The target is a bacterial cytoplasmic protein, or possibly one domain of it.

Target sequence: MHVIRKEPFDTAKTLYPNCADALDDTYKALKKTQATTPEELKAVFPSLDNFKYVDKWYVIDIGGNTLRLIAFIEFSGGKCFIKHIVTHSEYDTITAGYRSKKIKR

Starting nanobody, numbered sequentially: QWQLVESGGGLVQAGGSLRLSCTASGFELIFFAMGWYRQTAGNEREWVAFITLAGRSAYADSVKGRFTISRDNAKNTVYLQMNSLKPEDTAVYYCATDFPYDRDEGSWGQGTPVTVSS

All structures and binding effects here are predictions; none were measured.

## Round 1

E28Y/R56K replaced binder E28, which grazed target K102, and binder R56, which rested on target L15 and Y16. The pair was predicted to be affinity-reducing, so the starting design remained the reference. Y28 and K56 formed hydrogen bonds to the target backbone at I103 and L15, but binder Y101 lost its bond to target I82. Losses elsewhere may have outweighed the local gains.

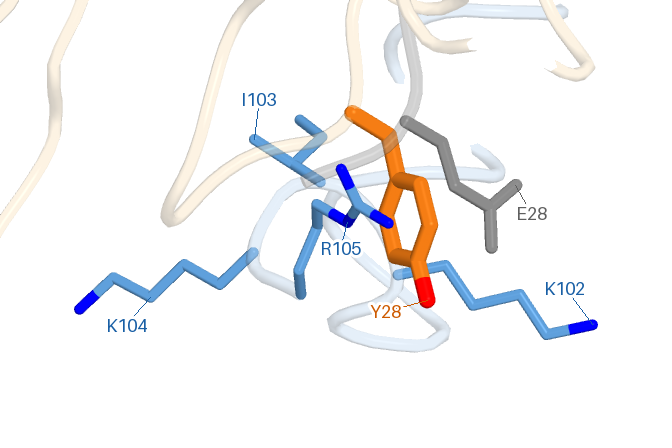
E28Y is shown with the old side chain in gray, the new one in orange, and target K102, I103, K104 and R105 in blue. Only one of the repeated predictions is pictured each time, with dashes for its possible hydrogen bonds; only those that persist from model to model count as bonds in the text.

## Round 2

F31I/Y101T removed two binder rings: F31 lay against target T93, G97, K102 and I103, and Y101 against target I4, R5 and F81. The modelled hold was far looser. No reliable pose emerged, though smaller side chains plausibly covered these patches poorly.

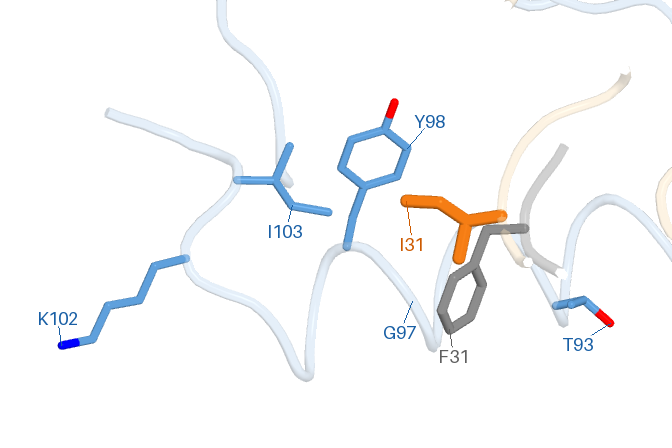
F31I is shown with target T93, G97, K102 and I103.

## Round 3

I30Y/F31V changed the same CDR1 phenylalanine and its neighbour, which brushed target T93. With both substitutions, affinity was expected to fall. Y30 leaned on target T93 and V31 met I94 and I103, but the binder shifted and its Y37 left target E7. The ring at binder position 31 may help set the pose.

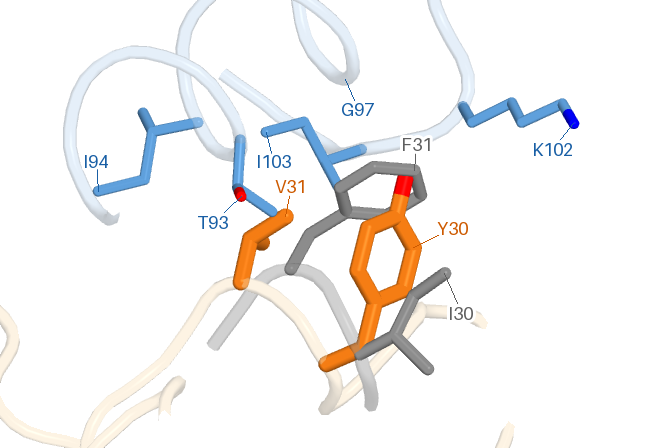
I30Y/F31V is shown with target T93, I94, G97 and I103.

## Round 4

F32I/A58Q/D104Q altered binder residues touching target I103, target T14 and L15, and, faintly, target K83, respectively. The variant was computed to be strongly affinity-reducing. It could not be placed with confidence, so no contacts explain the loss.

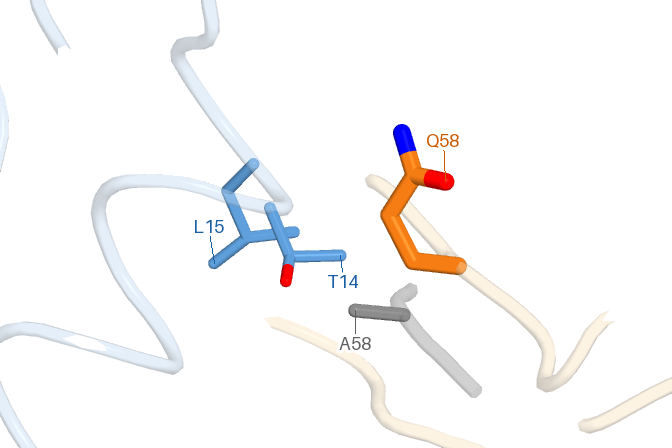
A58Q is shown with target T14 and L15.

## Round 5

Before F50H/T52D/P100W, binder F50 covered target T11 and L15, T52 hydrogen-bonded to target E90, and the P100 backbone bonded to target R5. The predicted grip became much weaker. No dependable pose was found, but aspartate beside target E90 would invite repulsion, and histidine is a more polar partner for L15.

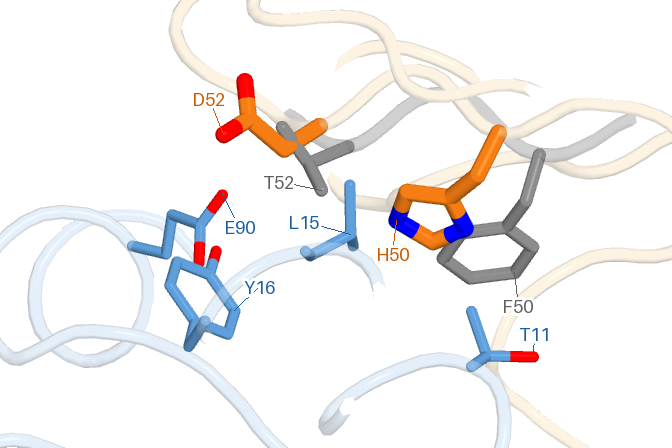
F50H/T52D is shown with target T11, L15, Y16 and E90.

## Round 6

S57A/D98G/G106K changed marginal binder positions: S57 skimmed target L15, D98 skimmed target K83 and H84, and G106 had no steady partner. Predicted affinity rose, and this became the reference. The new residues hardly touched the target, but binder W47 gained target E7 and T11, and binder F99 reached target I85, although binder Y101 lost contacts. Glycine may have let CDR3 settle differently.

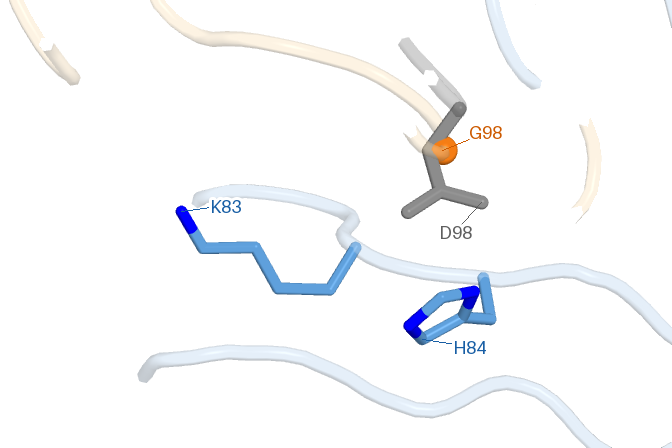
D98G is shown with target K83 and H84.

## Round 7

I30R/R56K replaced binder I30, just within reach of target T93, and R56, which lay on target L15. The pair was modelled as affinity-enhancing and was carried forward. R30 stayed peripheral, while K56 added a hydrogen bond to the target L15 backbone. That bond also formed in round 1, so it cannot by itself explain the different outcomes.

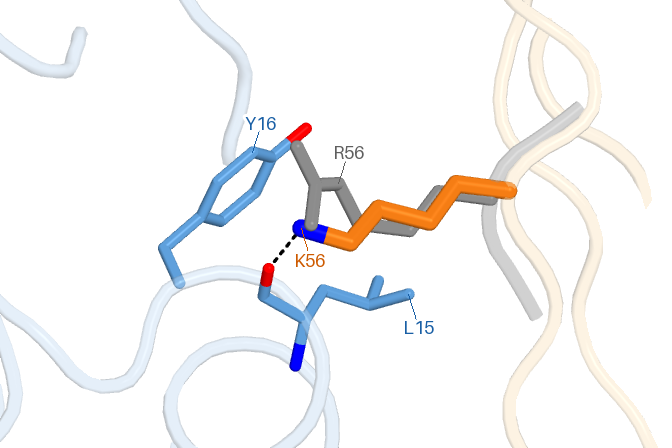
R56K is shown with target L15 and Y16.

## Round 8

In the reference for E28Y/F32L, binder E28 formed a salt bridge with target K104, and F32 sat on target G97 and Y98. The computed hold tightened, making this the reference. Y28 lay against target K102 and paired backbones with it, while binder L32 and F27 met target I103. CDR1 seemingly fitted the target's C-terminal loop better.

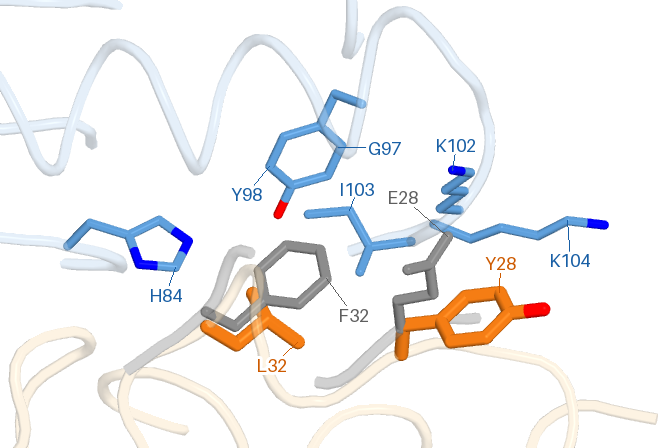
E28Y/F32L is shown with target G97, Y98, K102, I103 and K104.

## Round 9

Y28W/F31L/T97K changed the binder's tyrosine on target K102, its ring spanning target T93, A96, G97, K102 and I103, and a threonine near target R105. Expected affinity fell. W28 preserved the backbone pairing and K97 bonded to the target backbone at K104 and R105, but L31 retained only target K102 and I103. Losing the helix contacts may have been the cost.

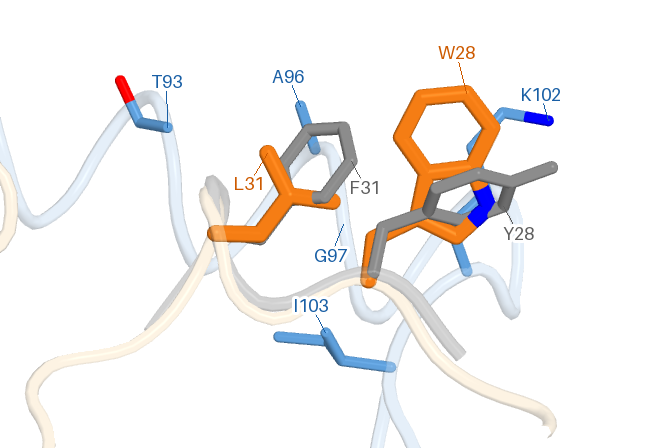
Y28W/F31L is shown with target T93, A96, G97, K102 and I103.

## Round 10

K56D/F99H replaced the binder lysine bonded to target L15 and a CDR3 ring nestled among target P8, T11, I82, K83, H84 and I85. The change was predicted to be sharply affinity-reducing. The pose was uncertain, but aspartate cannot donate lysine's hydrogen bond, and histidine may be too polar for that pocket.

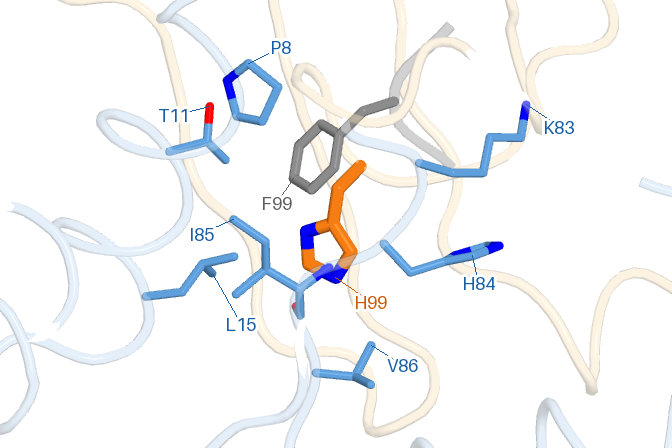
F99H is laid onto the earlier design's pose beside target P8, T11, K83, H84 and I85.

## Round 11

Y28D/F99D replaced two binder aromatics whose backbones bonded to target K102 and K83, respectively. The modelled hold loosened greatly. D28 kept its backbone bond without the packing, and D99 formed a salt bridge with target K83 but left the rest of the pocket. A charge pair apparently could not repay the lost surface coverage.

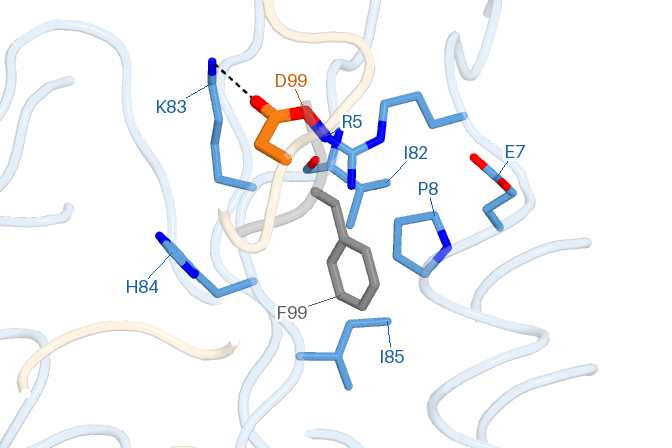
F99D is shown with target P8, I82, K83, H84 and I85.

## Round 12

F31Y/T97D/F99M changed the binder rings at target G97 and H84, plus the threonine grazing target R105. Affinity was expected to drop steeply. Y31 kept the old contacts, D97 had no steady partner, and M99 held only target P8, T11 and H84. Reduced contact with the target strand is a likely contributor.

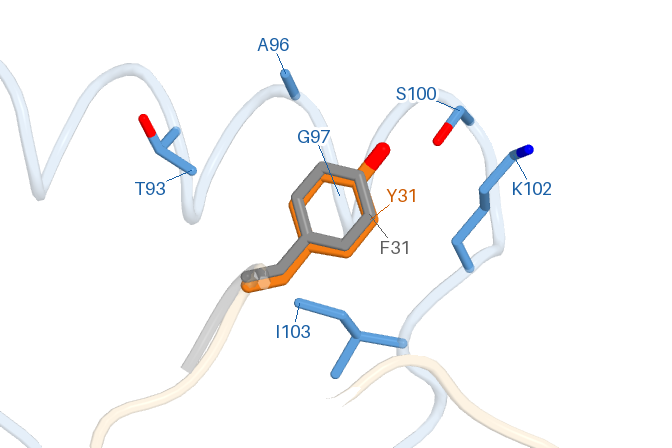
F31Y is shown with target T93, A96, G97, K102 and I103.

## Round 13

F31H/F99H replaced the binder rings on the target's C-terminal helix and in its strand-side pocket. The pair was computed to be heavily affinity-reducing. H31 kept only target G97 and I103, while H99 gained a hydrogen bond to target E7 but lost I82, H84 and I85. Smaller, polar rings seemed poor stand-ins.

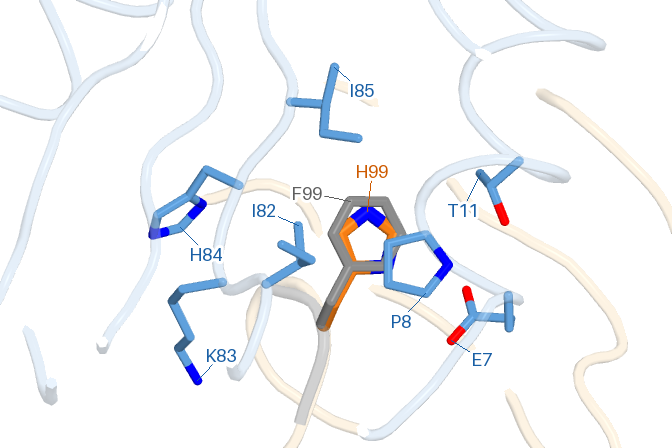
F99H is shown with target E7, P8, T11, K83 and H84.

## Round 14

F99D/K106W changed the binder's pocket phenylalanine and a lysine close to the like-charged target R105. The predicted hold was far looser. No pose was trustworthy, but any relief from repulsion was presumably small beside the loss of the ring.

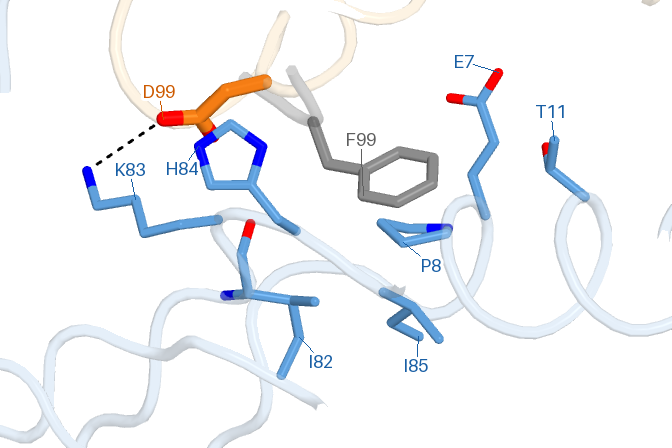
F99D is shown with target P8, T11, K83, H84 and I85.

## Round 15

L32F/D104N replaced the binder leucine on target I103 and the aspartate salt-bridged to target K83. Computed affinity fell. N104 had no lasting contact, F32 returned to target G97 and Y98, and binder F27 and Y28 lost target I103 and K102. The missing bridge, the undoing of round 8's loop fit, or both could be responsible.

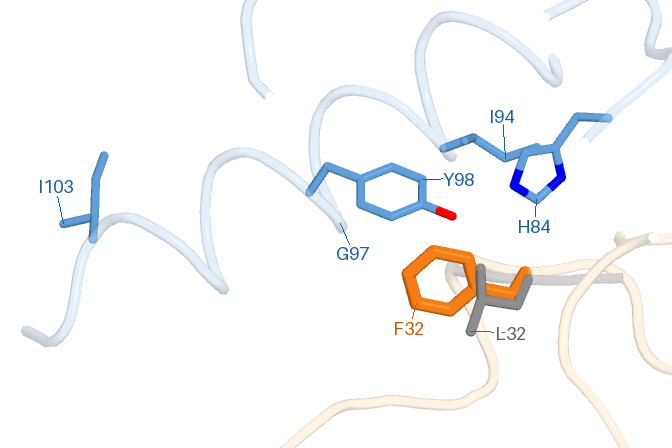
L32F is shown with target G97, Y98 and I103.

## Round 16

T97Q/F99M altered the binder's faint contact with target R105 and its ring along target I82 to I85. The variant was predicted to be strongly affinity-reducing. Q97 found no steady partner, and M99 only brushed target T11 and L15. The binder shifted, gaining CDR2 bonds to target E90 but losing CDR1 contacts, which suggests that binder F99 helped anchor the pose.

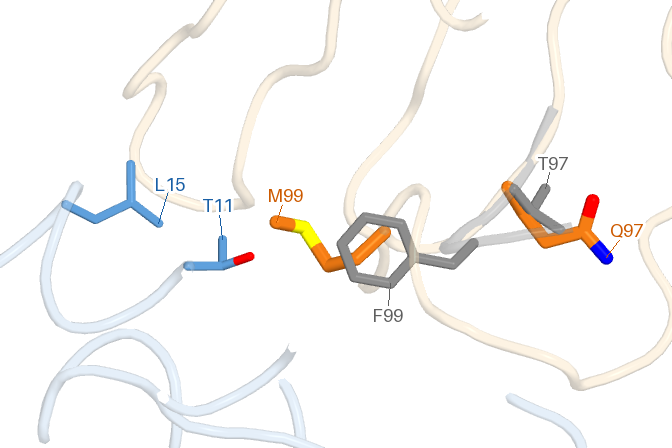
T97Q/F99M is shown with target T11 and L15, with the old binder laid onto the new pose.

## Round 17

A58M/Y101V changed the binder alanine on target T14 and L15 and the tyrosine on target F81. The computed grip weakened greatly. Both positions kept their partners, and M58 added target T11, but binder D104 and S107 lost their bonds to target K83. The harm may have been indirect, through a disturbed CDR3.

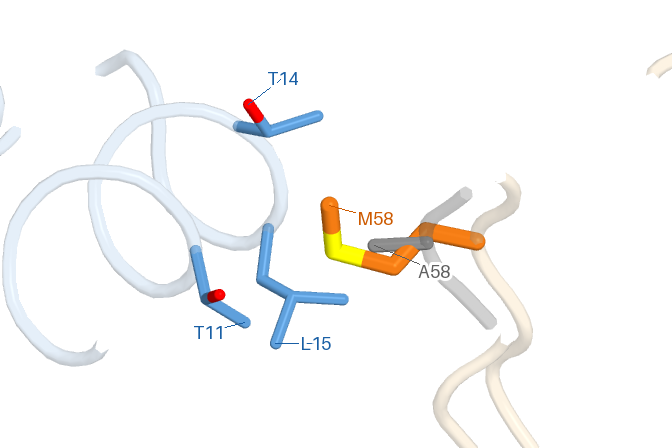
A58M is shown with target T11, T14 and L15.

## Round 18

A57F/F99T/P100Y replaced the binder's pocket ring and two light contacts, A57 by target L15 and P100 by target R5 and K83. Expected affinity fell sharply. F57 stayed marginal, Y100 rested on target R5, and T99 kept only target K83 and H84. Rings added elsewhere apparently could not compensate for an underfilled pocket.

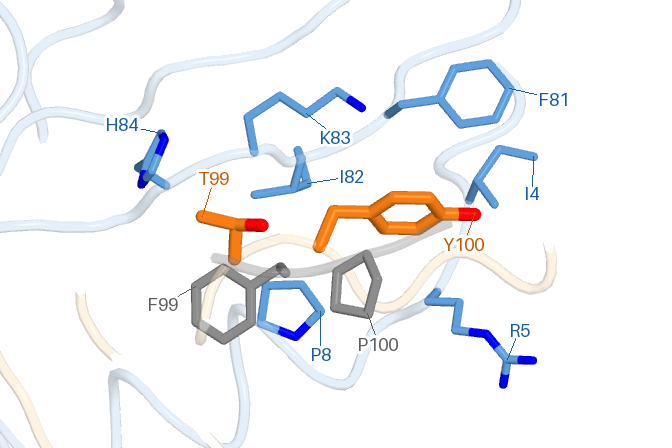
F99T/P100Y is shown with target R5, P8, K83 and H84.

## Round 19

F50N/F99H replaced the binder ring on target T11 and L15 and the one in the adjoining pocket. The pair was modelled as severely affinity-reducing. Its placement was unresolved, but making both positions polar probably weakened hydrophobic packing around target T11.

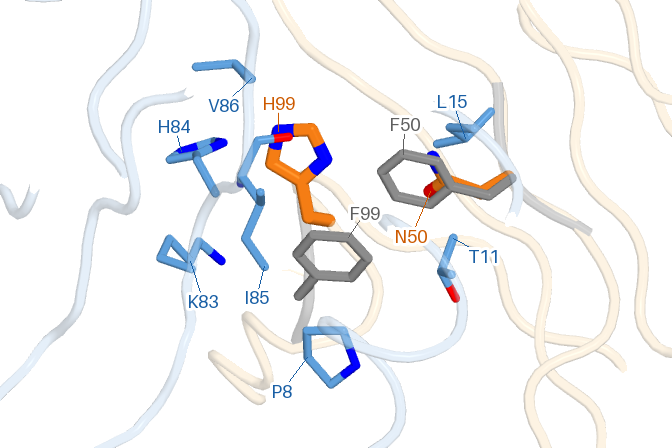
F50N/F99H is laid onto the earlier design's pose beside target P8, T11, L15 and H84.

## The resulting design

The best design came from round 8 and carried E28Y/I30R/F32L/R56K/S57A/D98G/G106K. It was predicted to bind far better than the start, with a confidently modelled interface.

Final sequence: QWQLVESGGGLVQAGGSLRLSCTASGFYLRFLAMGWYRQTAGNEREWVAFITLAGKAAYADSVKGRFTISRDNAKNTVYLQMNSLKPEDTAVYYCATGFPYDRDEKSWGQGTPVTVSS

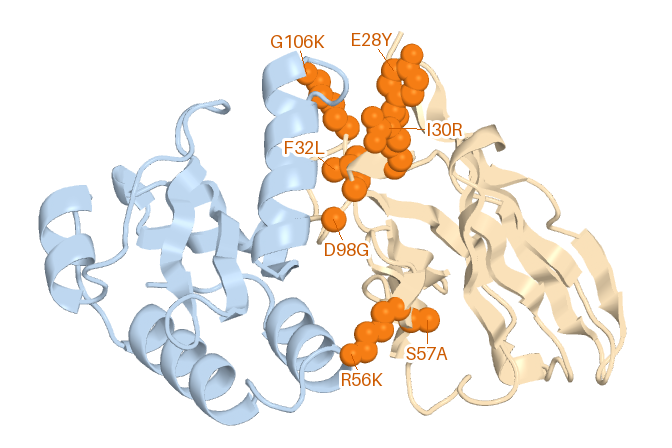
The final complex is shown with the target in pale blue, the binder in pale orange, and side chains that differ from the start as orange spheres.

The predictions favor large hydrophobic rings at three binder positions: F99 between the target's P8/T11 helix and I82 to I85 strand, F31 across its C-terminal helix and loop, and F50 on its T11 and L15. The evidence is strongest for F99, since every variant lacking it fared far worse, although no substitution was tested alone.

Around these, the predictions favor binder Y28 and L32 against target K102 and I103, and a small A58 and hydrogen-bond-donating K56 beside target L15. They also favor keeping binder Y101 on target F81 and an acidic D104 facing target K83. They disfavor shrinking the central rings or making them polar, even when that buys a new hydrogen bond or salt bridge.